Designing a nanobody against 1,4-dihydroxy-6-naphthoate synthase

The target is 1,4-dihydroxy-6-naphthoate synthase from Paenibacillus.

Target sequence: MLLDEIDLFCKMFIDTDAGYEEVAQYVSESIDGKRGRWVISSPCCAIYLRGNDEFDESKRLEHPCGFLFSRYYLDIEPNEGIDSYFYIACISKLLVDLRDSGCRAVAACDFEQMLT

Starting nanobody, numbered sequentially along the chain: QVQLQESGGGLVQAGGSLRLSCAASGGTSSIKGAGWFRQAPGKEREFVAASLWKLSITYYADSVRGRFTISRDNAKNTVYLEMNSLKPEDTAVYYCAARSNNYLYLSSAATYDFWGQGTQVTVSS

A model of the two together, with the target as the first chain:
Amino acid sequence: MLLDEIDLFCKMFIDTDAGYEEVAQYVSESIDGKRGRWVISSPCCAIYLRGNDEFDESKRLEHPCGFLFSRYYLDIEPNEGIDSYFYIACISKLLVDLRDSGCRAVAACDFEQMLT
Amino acid sequence: QVQLQESGGGLVQAGGSLRLSCAASGGTSSIKGAGWFRQAPGKEREFVAASLWKLSITYYADSVRGRFTISRDNAKNTVYLEMNSLKPEDTAVYYCAARSNNYLYLSSAATYDFWGQGTQVTVSS
């Protein structure tokens, strides 16, 4: 199966008590992004950081689906013409950096097995 | 044991500039970030600025963004707060803090493990 047959859209759930601005800045620096008003634009992707309307203090730690109740999520889209392996490496780095920052981070995408 | 020592505080006129220093000693290889907090008389301690070495993150309170700059000199184990365009409301005791973790929540005092004794900054109008 070739990577060009895989949907590269990624939704990444992020659970943390840190505020929106701290998360946005951390995400931006992790992917060498530039913050616009509504989007973080990087060499590999565009990222939209959103507050999760489904956030639930009591459910967010439950297994296996507690991640759906995380405080934030990212909608991540590959840039037009980006190399798929480079894009996936960017998402992997972001995931690792978020977990190293103490966040619970879960990627929901068709290439989860290629992420670290 | 990590110890932090602030210096550079003093009296300055509104619109002036001041540079605070925070020298770290003892076990400094475990430090992963540093921050500045301040406390004015009768107020709670508030976040000013922080730096996390990972990803070269810097983060500022809205009230100081564009006026203050946090930086460091690794060779001297020293963190700086350069304060420009000072206002009377910047008058406070400024505390240096250091952390041994990479956690987010840089604005939360609870994420910092080591604290200095503070240095007074007074901005006259």
């Amino acid at each position: 199966m070739l990577l060009d047959e895989i949907d590269l859209f990624c939704k990444m759930f992020i659970d943390t008590d840190a505020g929106y601005e701290e998360v946005a800045q951390y995400v931006s620096e992790s992917i060498d992004g530039k913050r616009g008003r509504w989007v973080i634009s990087s060499p590999c992707c565009a990222i939209y950081l959103r507050g999760n309307d489904e956030f639930d203090e009591s459910k967010r730690l439950e297994h296996p689906c507690g991640f759906l109740f995380s405080r934030y999520y990212l909608d991540i889209e590959p840039n037009e013409g980006i190399d798929s392996y480079f894009y996936i490496a960017c998402i992997s780095k972001l995931l690792v950096d978020l977990r190293d920052s103490g966040c619970r981070a879960v990627a929901a995408c068709d290439f989860e097995q290629m992420l670290t | 044991q990590v110890q932090l020592q602030e210096s550079g505080g003093g009296l300055v006129q509104a619109g002036g500039s001041l540079r605070l220093s925070c020298a770290a000693s003892g076990g400094t290889s475990s430090i992963k970030g540093a921050g500045w907090f301040r406390q004015a008389p009768g107020k709670e301690r508030e976040f000013v600025a922080a730096s996390l070495w990972k990803l070269s993150i810097t983060y500022y309170a809205d009230s100081v963004r564009g006026r203050f700059t946090i930086s460091r000199d690794n060779a001297k184990n020293t963190v700086y707060l350069e304060m420009n365009s000072l206002k009377p409301e910047d008058t406070a005791v400024y505390y240096c803090a250091a952390r041994s973790n990479n956690y987010l929540y840089l604005s939360s005092a609870a994420t910092y493990d080591f604290w200095g004794q503070g240095t007074q900054v007074t901005v006259s109008s």

All structures and binding effects described here are predicted by computation, and none has been measured.

Q: What do the nanobody swaps K54Y and L55H, both in CDR2, do to the starting design?

A: Predicted binding is sharply reduced. The binder's Lys54 forms salt bridges with the target's Asp97 and Asp100, while Leu55 rests against target Tyr26, Glu29 and Ser30. Tyrosine removes the positive charge and histidine makes a greasy contact more polar, so either could be responsible. The variant has no reliable placement, and the start remains the incumbent.

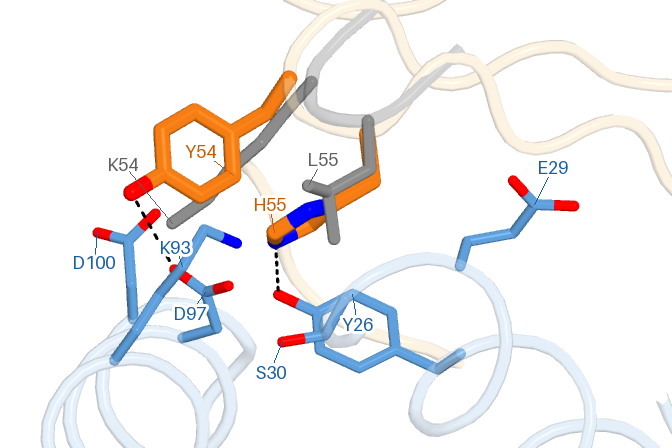
K54Y and L55H near target Tyr26, Glu29, Asp97 and Asp100, with old side chains gray, new ones orange and target residues blue. Only one of the repeated predictions is pictured each time, with dashes for its possible hydrogen bonds; the text goes by what most predictions agree on, which may be fewer bonds.

Q: How does Y59Q in CDR2 fare with S107F in CDR3?

A: The pair ranks far worse and is dropped. Tyr59 lies against target Glu21 and Glu22, and the backbone of Ser107 hydrogen-bonds to Glu22. A bulky phenylalanine might disturb that bond, but the new arrangement is too uncertain to tell.

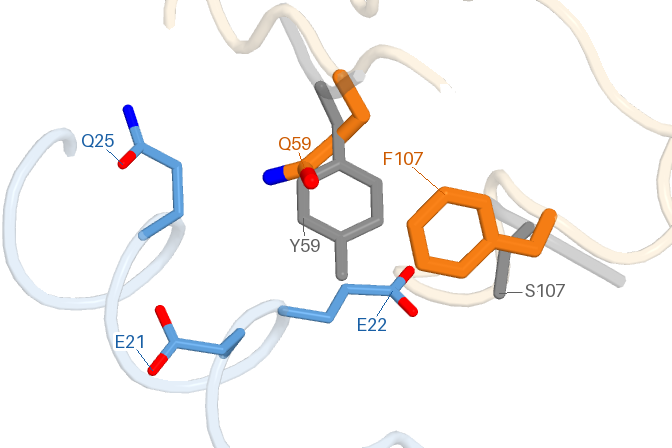
Y59Q and S107F beside target Glu21, Glu22 and Gln25.

Q: What happens with K54S plus the CDR3 swap Y105G?

A: This step is predicted to diminish binding greatly. Tyr105 covers the target's loop residues Asp17 and Ala18, and its backbone bonds to Glu22. Glycine removes the ring, serine gives up Lys54's salt bridges, and no dependable complex emerges.

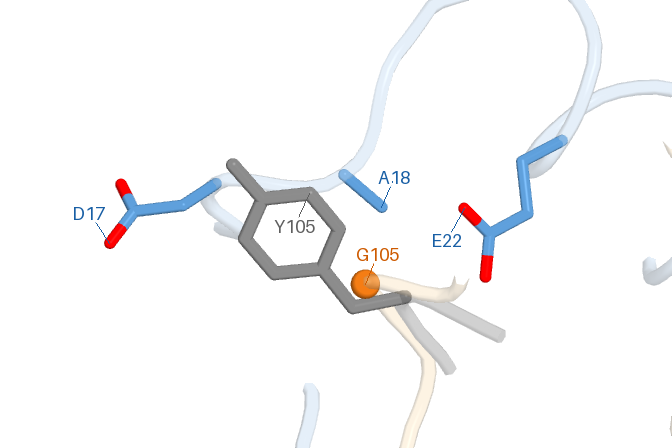
Y105G with target Asp17, Ala18 and Glu22.

Q: And if K54S is paired with Y105L?

A: Again the design ranks far below the incumbent, with its position unresolved. Leucine offers hydrophobic bulk for Asp17 and Ala18, yet does not rescue a binder lacking Lys54. The separate cost of losing Tyr105 remains unknown.

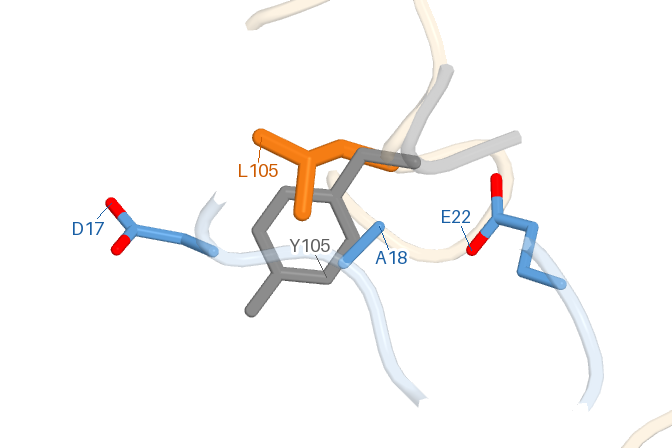
Y105L with target Asp17, Ala18 and Glu22.

Q: What comes of L52I in CDR2 and L106F in CDR3?

A: Predicted binding is improved, and this becomes the incumbent. Leu52 only grazes target Tyr26, and Ile52 makes no lasting contact. Phe106 keeps the backbone hydrogen bond to target Glu22 and adds packing against that residue, a plausible source of the gain, though neither swap is tested alone. In this model, the binder's Tyr105 also hydrogen-bonds to target Thr16 and the backbone of Asp17.

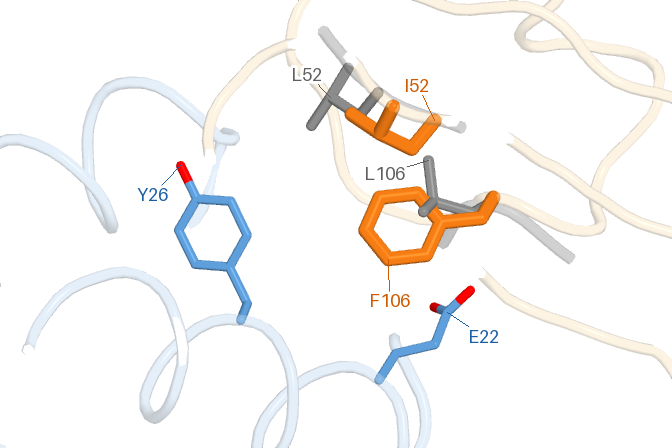
L52I and L106F near target Glu22 and Tyr26.

Q: What is the effect of Y105I with F106L, which returns position 106 to leucine?

A: The design ranks much worse and is set aside. Ile105 still touches target Asp17 and Ala18, but the hydrogen bonds to Thr16, Asp17 and Glu22 vanish. Leu106 loses steady contact altogether. Since leucine bonds to Glu22 in the starting design, replacing Tyr105 may be loosening this whole stretch.

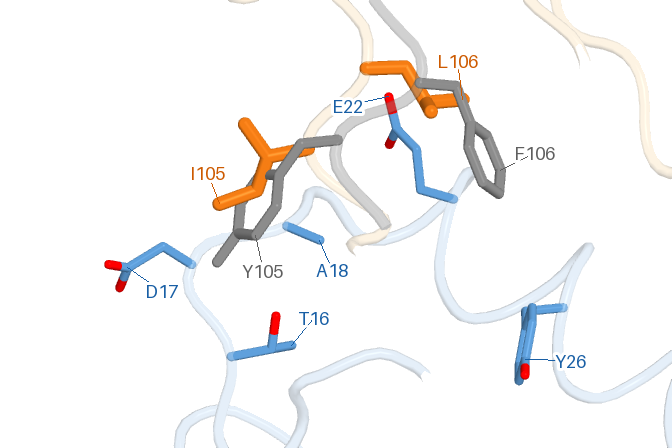
Y105I and F106L near target Thr16, Asp17, Ala18 and Glu22.

Q: How do the CDR3 swaps L104F and S107R compare with the incumbent?

A: Predicted binding falls steeply, with no trustworthy placement. Leu104 nestles among target Ala18, Tyr26 and Ser101 and makes a backbone-to-backbone hydrogen bond with Ser101. Phenylalanine may be too large there. Ser107 now only brushes Glu22, but arginine's added bulk could also interfere.

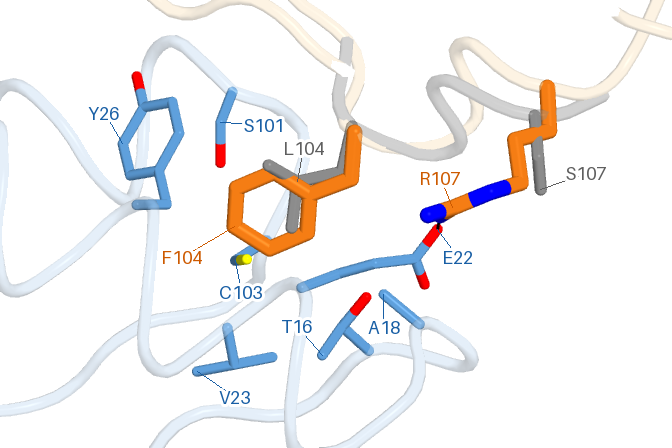
L104F and S107R with target Ala18, Glu22, Tyr26 and Ser101.

Q: What follows from Y59S in CDR2 and Y103T in CDR3?

A: This step is predicted to boost binding, and both swaps join the incumbent. Tyr59 lies on target Glu22 and Tyr103 on Gly102, whereas Ser59 merely skims Gln25 and Thr103 skims Ser101. The contacts do not explain the gain, though evidently neither ring is required.

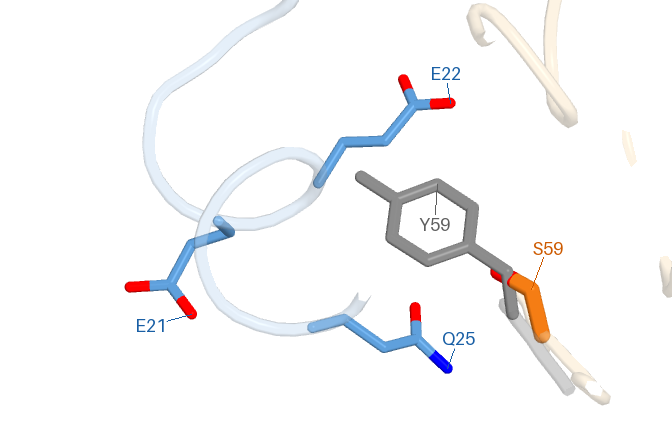
Y59S near target Glu21, Glu22 and Gln25.

Q: Where do K54R and Y105N leave the design?

A: It ranks far worse and cannot be placed with confidence. Arginine preserves the charge facing target Asp97 and Asp100, though in a different shape. Asparagine can hydrogen-bond, but probably lacks tyrosine's reach toward Thr16 and its broad cover of Asp17 and Ala18. Either swap could be costly.

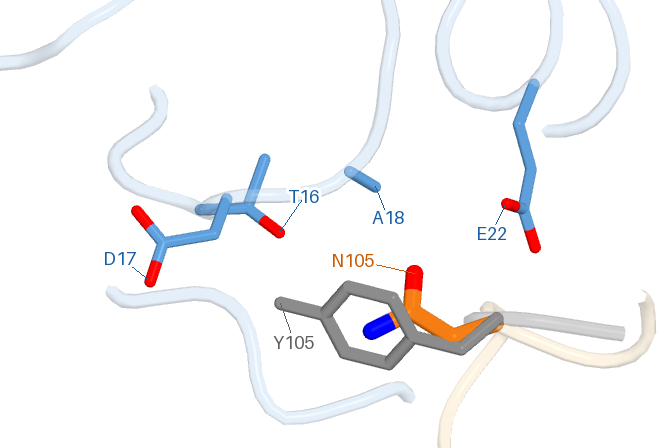
Y105N, overlaid on the earlier design's pose, with target Thr16, Asp17, Ala18 and Glu22.

Q: What about I57L in CDR2 with L104G?

A: A large drop in predicted binding follows. Ile57 sits against target Tyr26 and Glu29, and leucine keeps its hydrophobic character. Glycine leaves nothing to fill Leu104's space between Ala18, Tyr26 and Ser101, making it the stronger suspect, although the variant's contacts are uncertain.

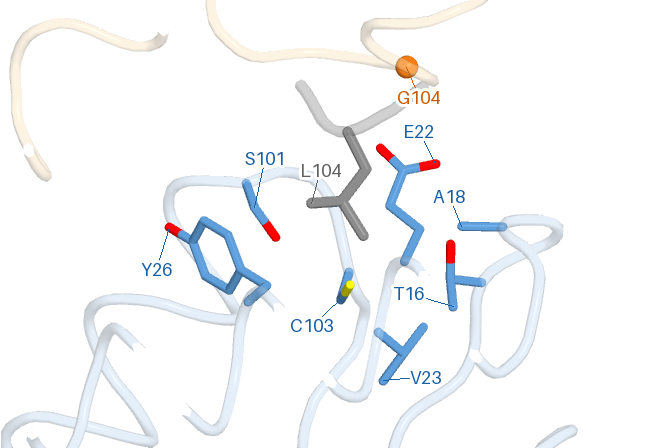
L104G, overlaid on the earlier design's pose, with target Ala18, Val23, Tyr26 and Ser101.

Q: How do the neighboring swaps L104R and Y105A perform?

A: They rank far behind the incumbent and yield no convincing complex. Arginine brings a long, charged chain to leucine's largely nonpolar niche by target Ala18 and Tyr26. Alanine lacks the ring and hydroxyl that Tyr105 presents to the Thr16 to Ala18 loop.

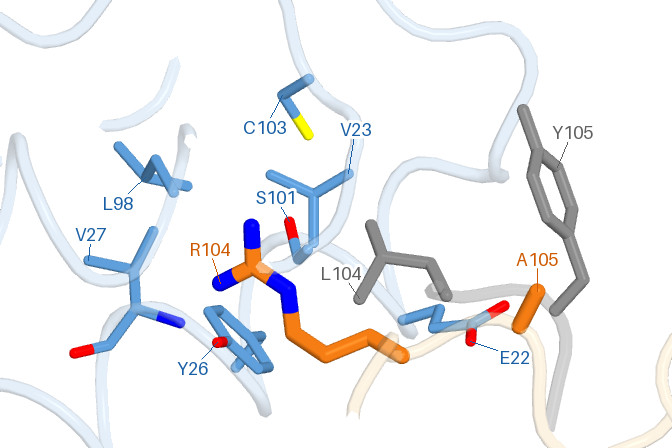
L104R and Y105A, overlaid on the earlier design's pose, with target Glu22, Val23, Tyr26 and Ser101.

Q: What does I57N do alongside F106M?

A: Predicted binding is heavily reduced, and the binder's position becomes unclear. Polar asparagine is probably a poor substitute for Ile57 against target Tyr26 and Glu29, while flexible methionine gives up Phe106's flat surface over Glu22. Their effects cannot be separated.

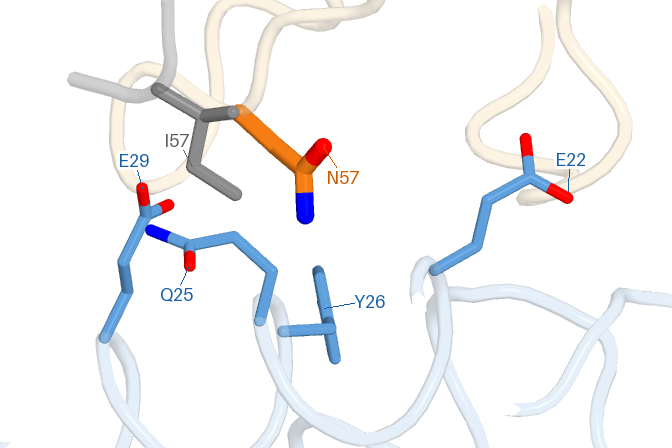
I57N beside target Glu22, Gln25, Tyr26 and Glu29.

Q: What results from T103Y, restoring the original tyrosine, together with L104G?

A: This variant ranks much worse, with no settled placement. Thr103 has only a glancing contact with target Ser101, and tyrosine is tolerated there in earlier incumbents. That points toward the lost packing of Leu104 on Ala18, Tyr26 and Ser101.

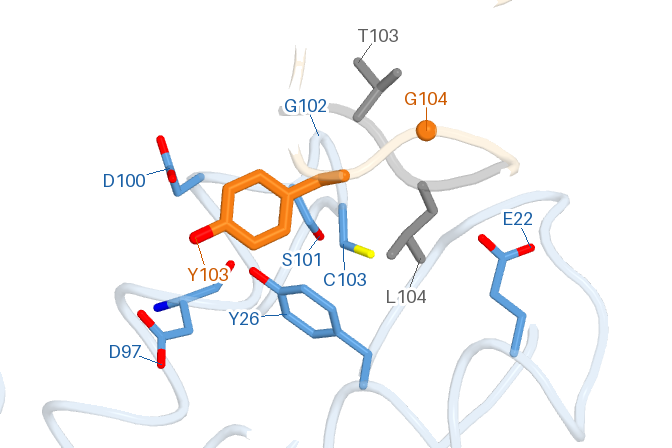
T103Y and L104G, overlaid on the earlier design's pose, near target Tyr26, Asp100, Ser101 and Gly102.

Q: How does the incumbent respond to L55Y and Y105L?

A: The swaps are predicted to diminish binding severely. Tyrosine may crowd the helix surface at target Tyr26, Glu29 and Ser30 where Leu55 fits, and Leu105 has no hydroxyl to offer Thr16 or Asp17. Without a credible complex, both explanations stay tentative.

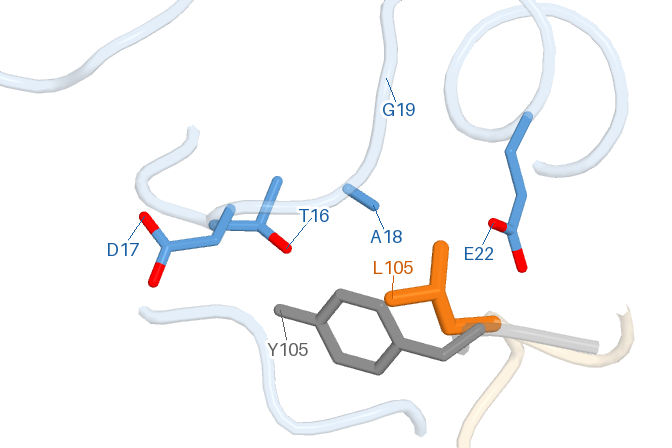
Y105L, overlaid on the earlier design's pose, with target Thr16, Asp17, Ala18 and Glu22.

Q: What is the outcome of I57D with Y105F?

A: The design ranks far worse, and its binding arrangement is unresolved. Aspartate puts a negative charge beside target Glu29, where repulsion is likely. Phenylalanine keeps the ring at 105 but drops the hydroxyl, whose own value this pairing cannot reveal.

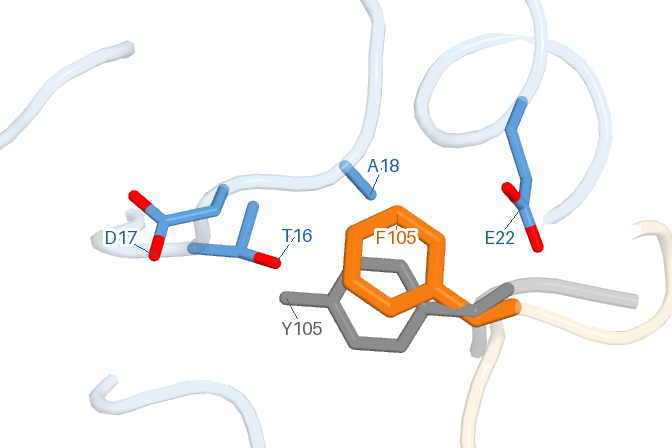
Y105F, overlaid on the earlier design's pose, with target Thr16, Asp17, Ala18 and Glu22.

Q: How do L104S and F106Y fare?

A: Predicted binding is greatly reduced, with no firm placement. Small, polar serine would leave Leu104's niche by target Ala18, Tyr26 and Ser101 mostly empty. Tyrosine only adds a hydroxyl to the ring over Glu22 and seems the milder swap, though it is not isolated.

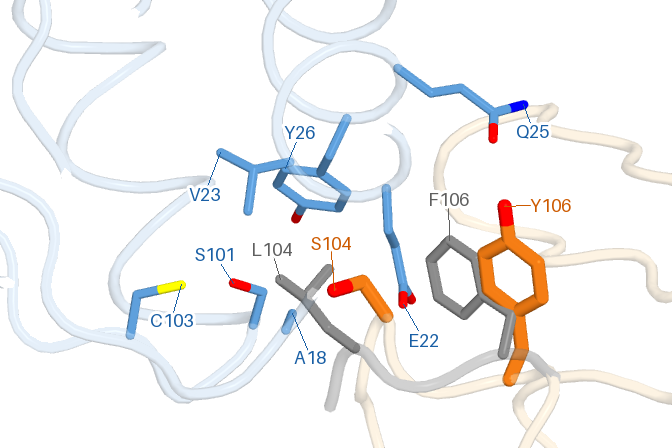
L104S and F106Y with target Ala18, Glu22, Tyr26 and Ser101.

The best design overall carries L52I, Y59S, Y103T and L106F. It ranks far better than the start, and its predicted interface is moderately confident.

Final sequence: QVQLQESGGGLVQAGGSLRLSCAASGGTSSIKGAGWFRQAPGKEREFVAASIWKLSITSYADSVRGRFTISRDNAKNTVYLEMNSLKPEDTAVYYCAARSNNTLYFSSAATYDFWGQGTQVTVSS

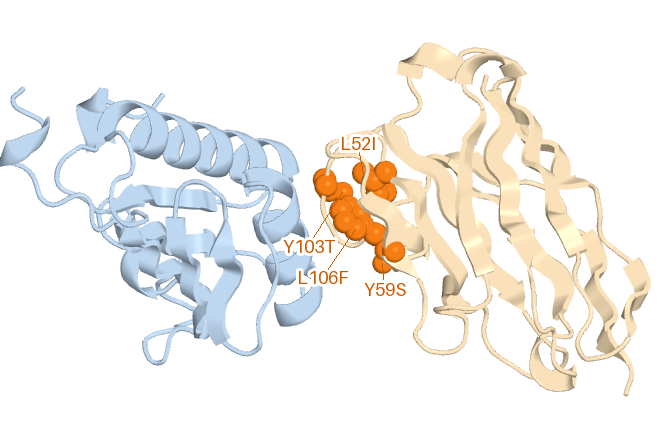
The final complex, with the target pale blue, the binder pale orange and side chains that differ from the start shown as orange spheres.

The predictions favor a CDR3 with a medium-sized hydrophobic side chain, Leu104, among target Ala18, Tyr26 and Ser101. Beside it, Tyr105 supplies both a ring and hydrogen bonding to the target's Thr16 to Ala18 loop, and Phe106 lies over Glu22, which the backbones of both residues hydrogen-bond. In CDR2, they favor positively charged Lys54 against target Asp97 and Asp100, and aliphatic Leu55 and Ile57 against Tyr26 and Glu29. Hydrogen bonds from the binder's Thr58 backbone to target Gln25, and from its Asn102 to target Asp100, complete the interface. Small polar residues suffice at binder positions 59 and 103.

The predictions argue against shrinking, enlarging or charging Leu104, replacing Tyr105 or Lys54, placing rings at 55, and putting polar or acidic residues at 57. Because every swap comes with a partner, these cautions are inferences, best supported at 104 and 105, where varied replacements all accompany large predicted losses.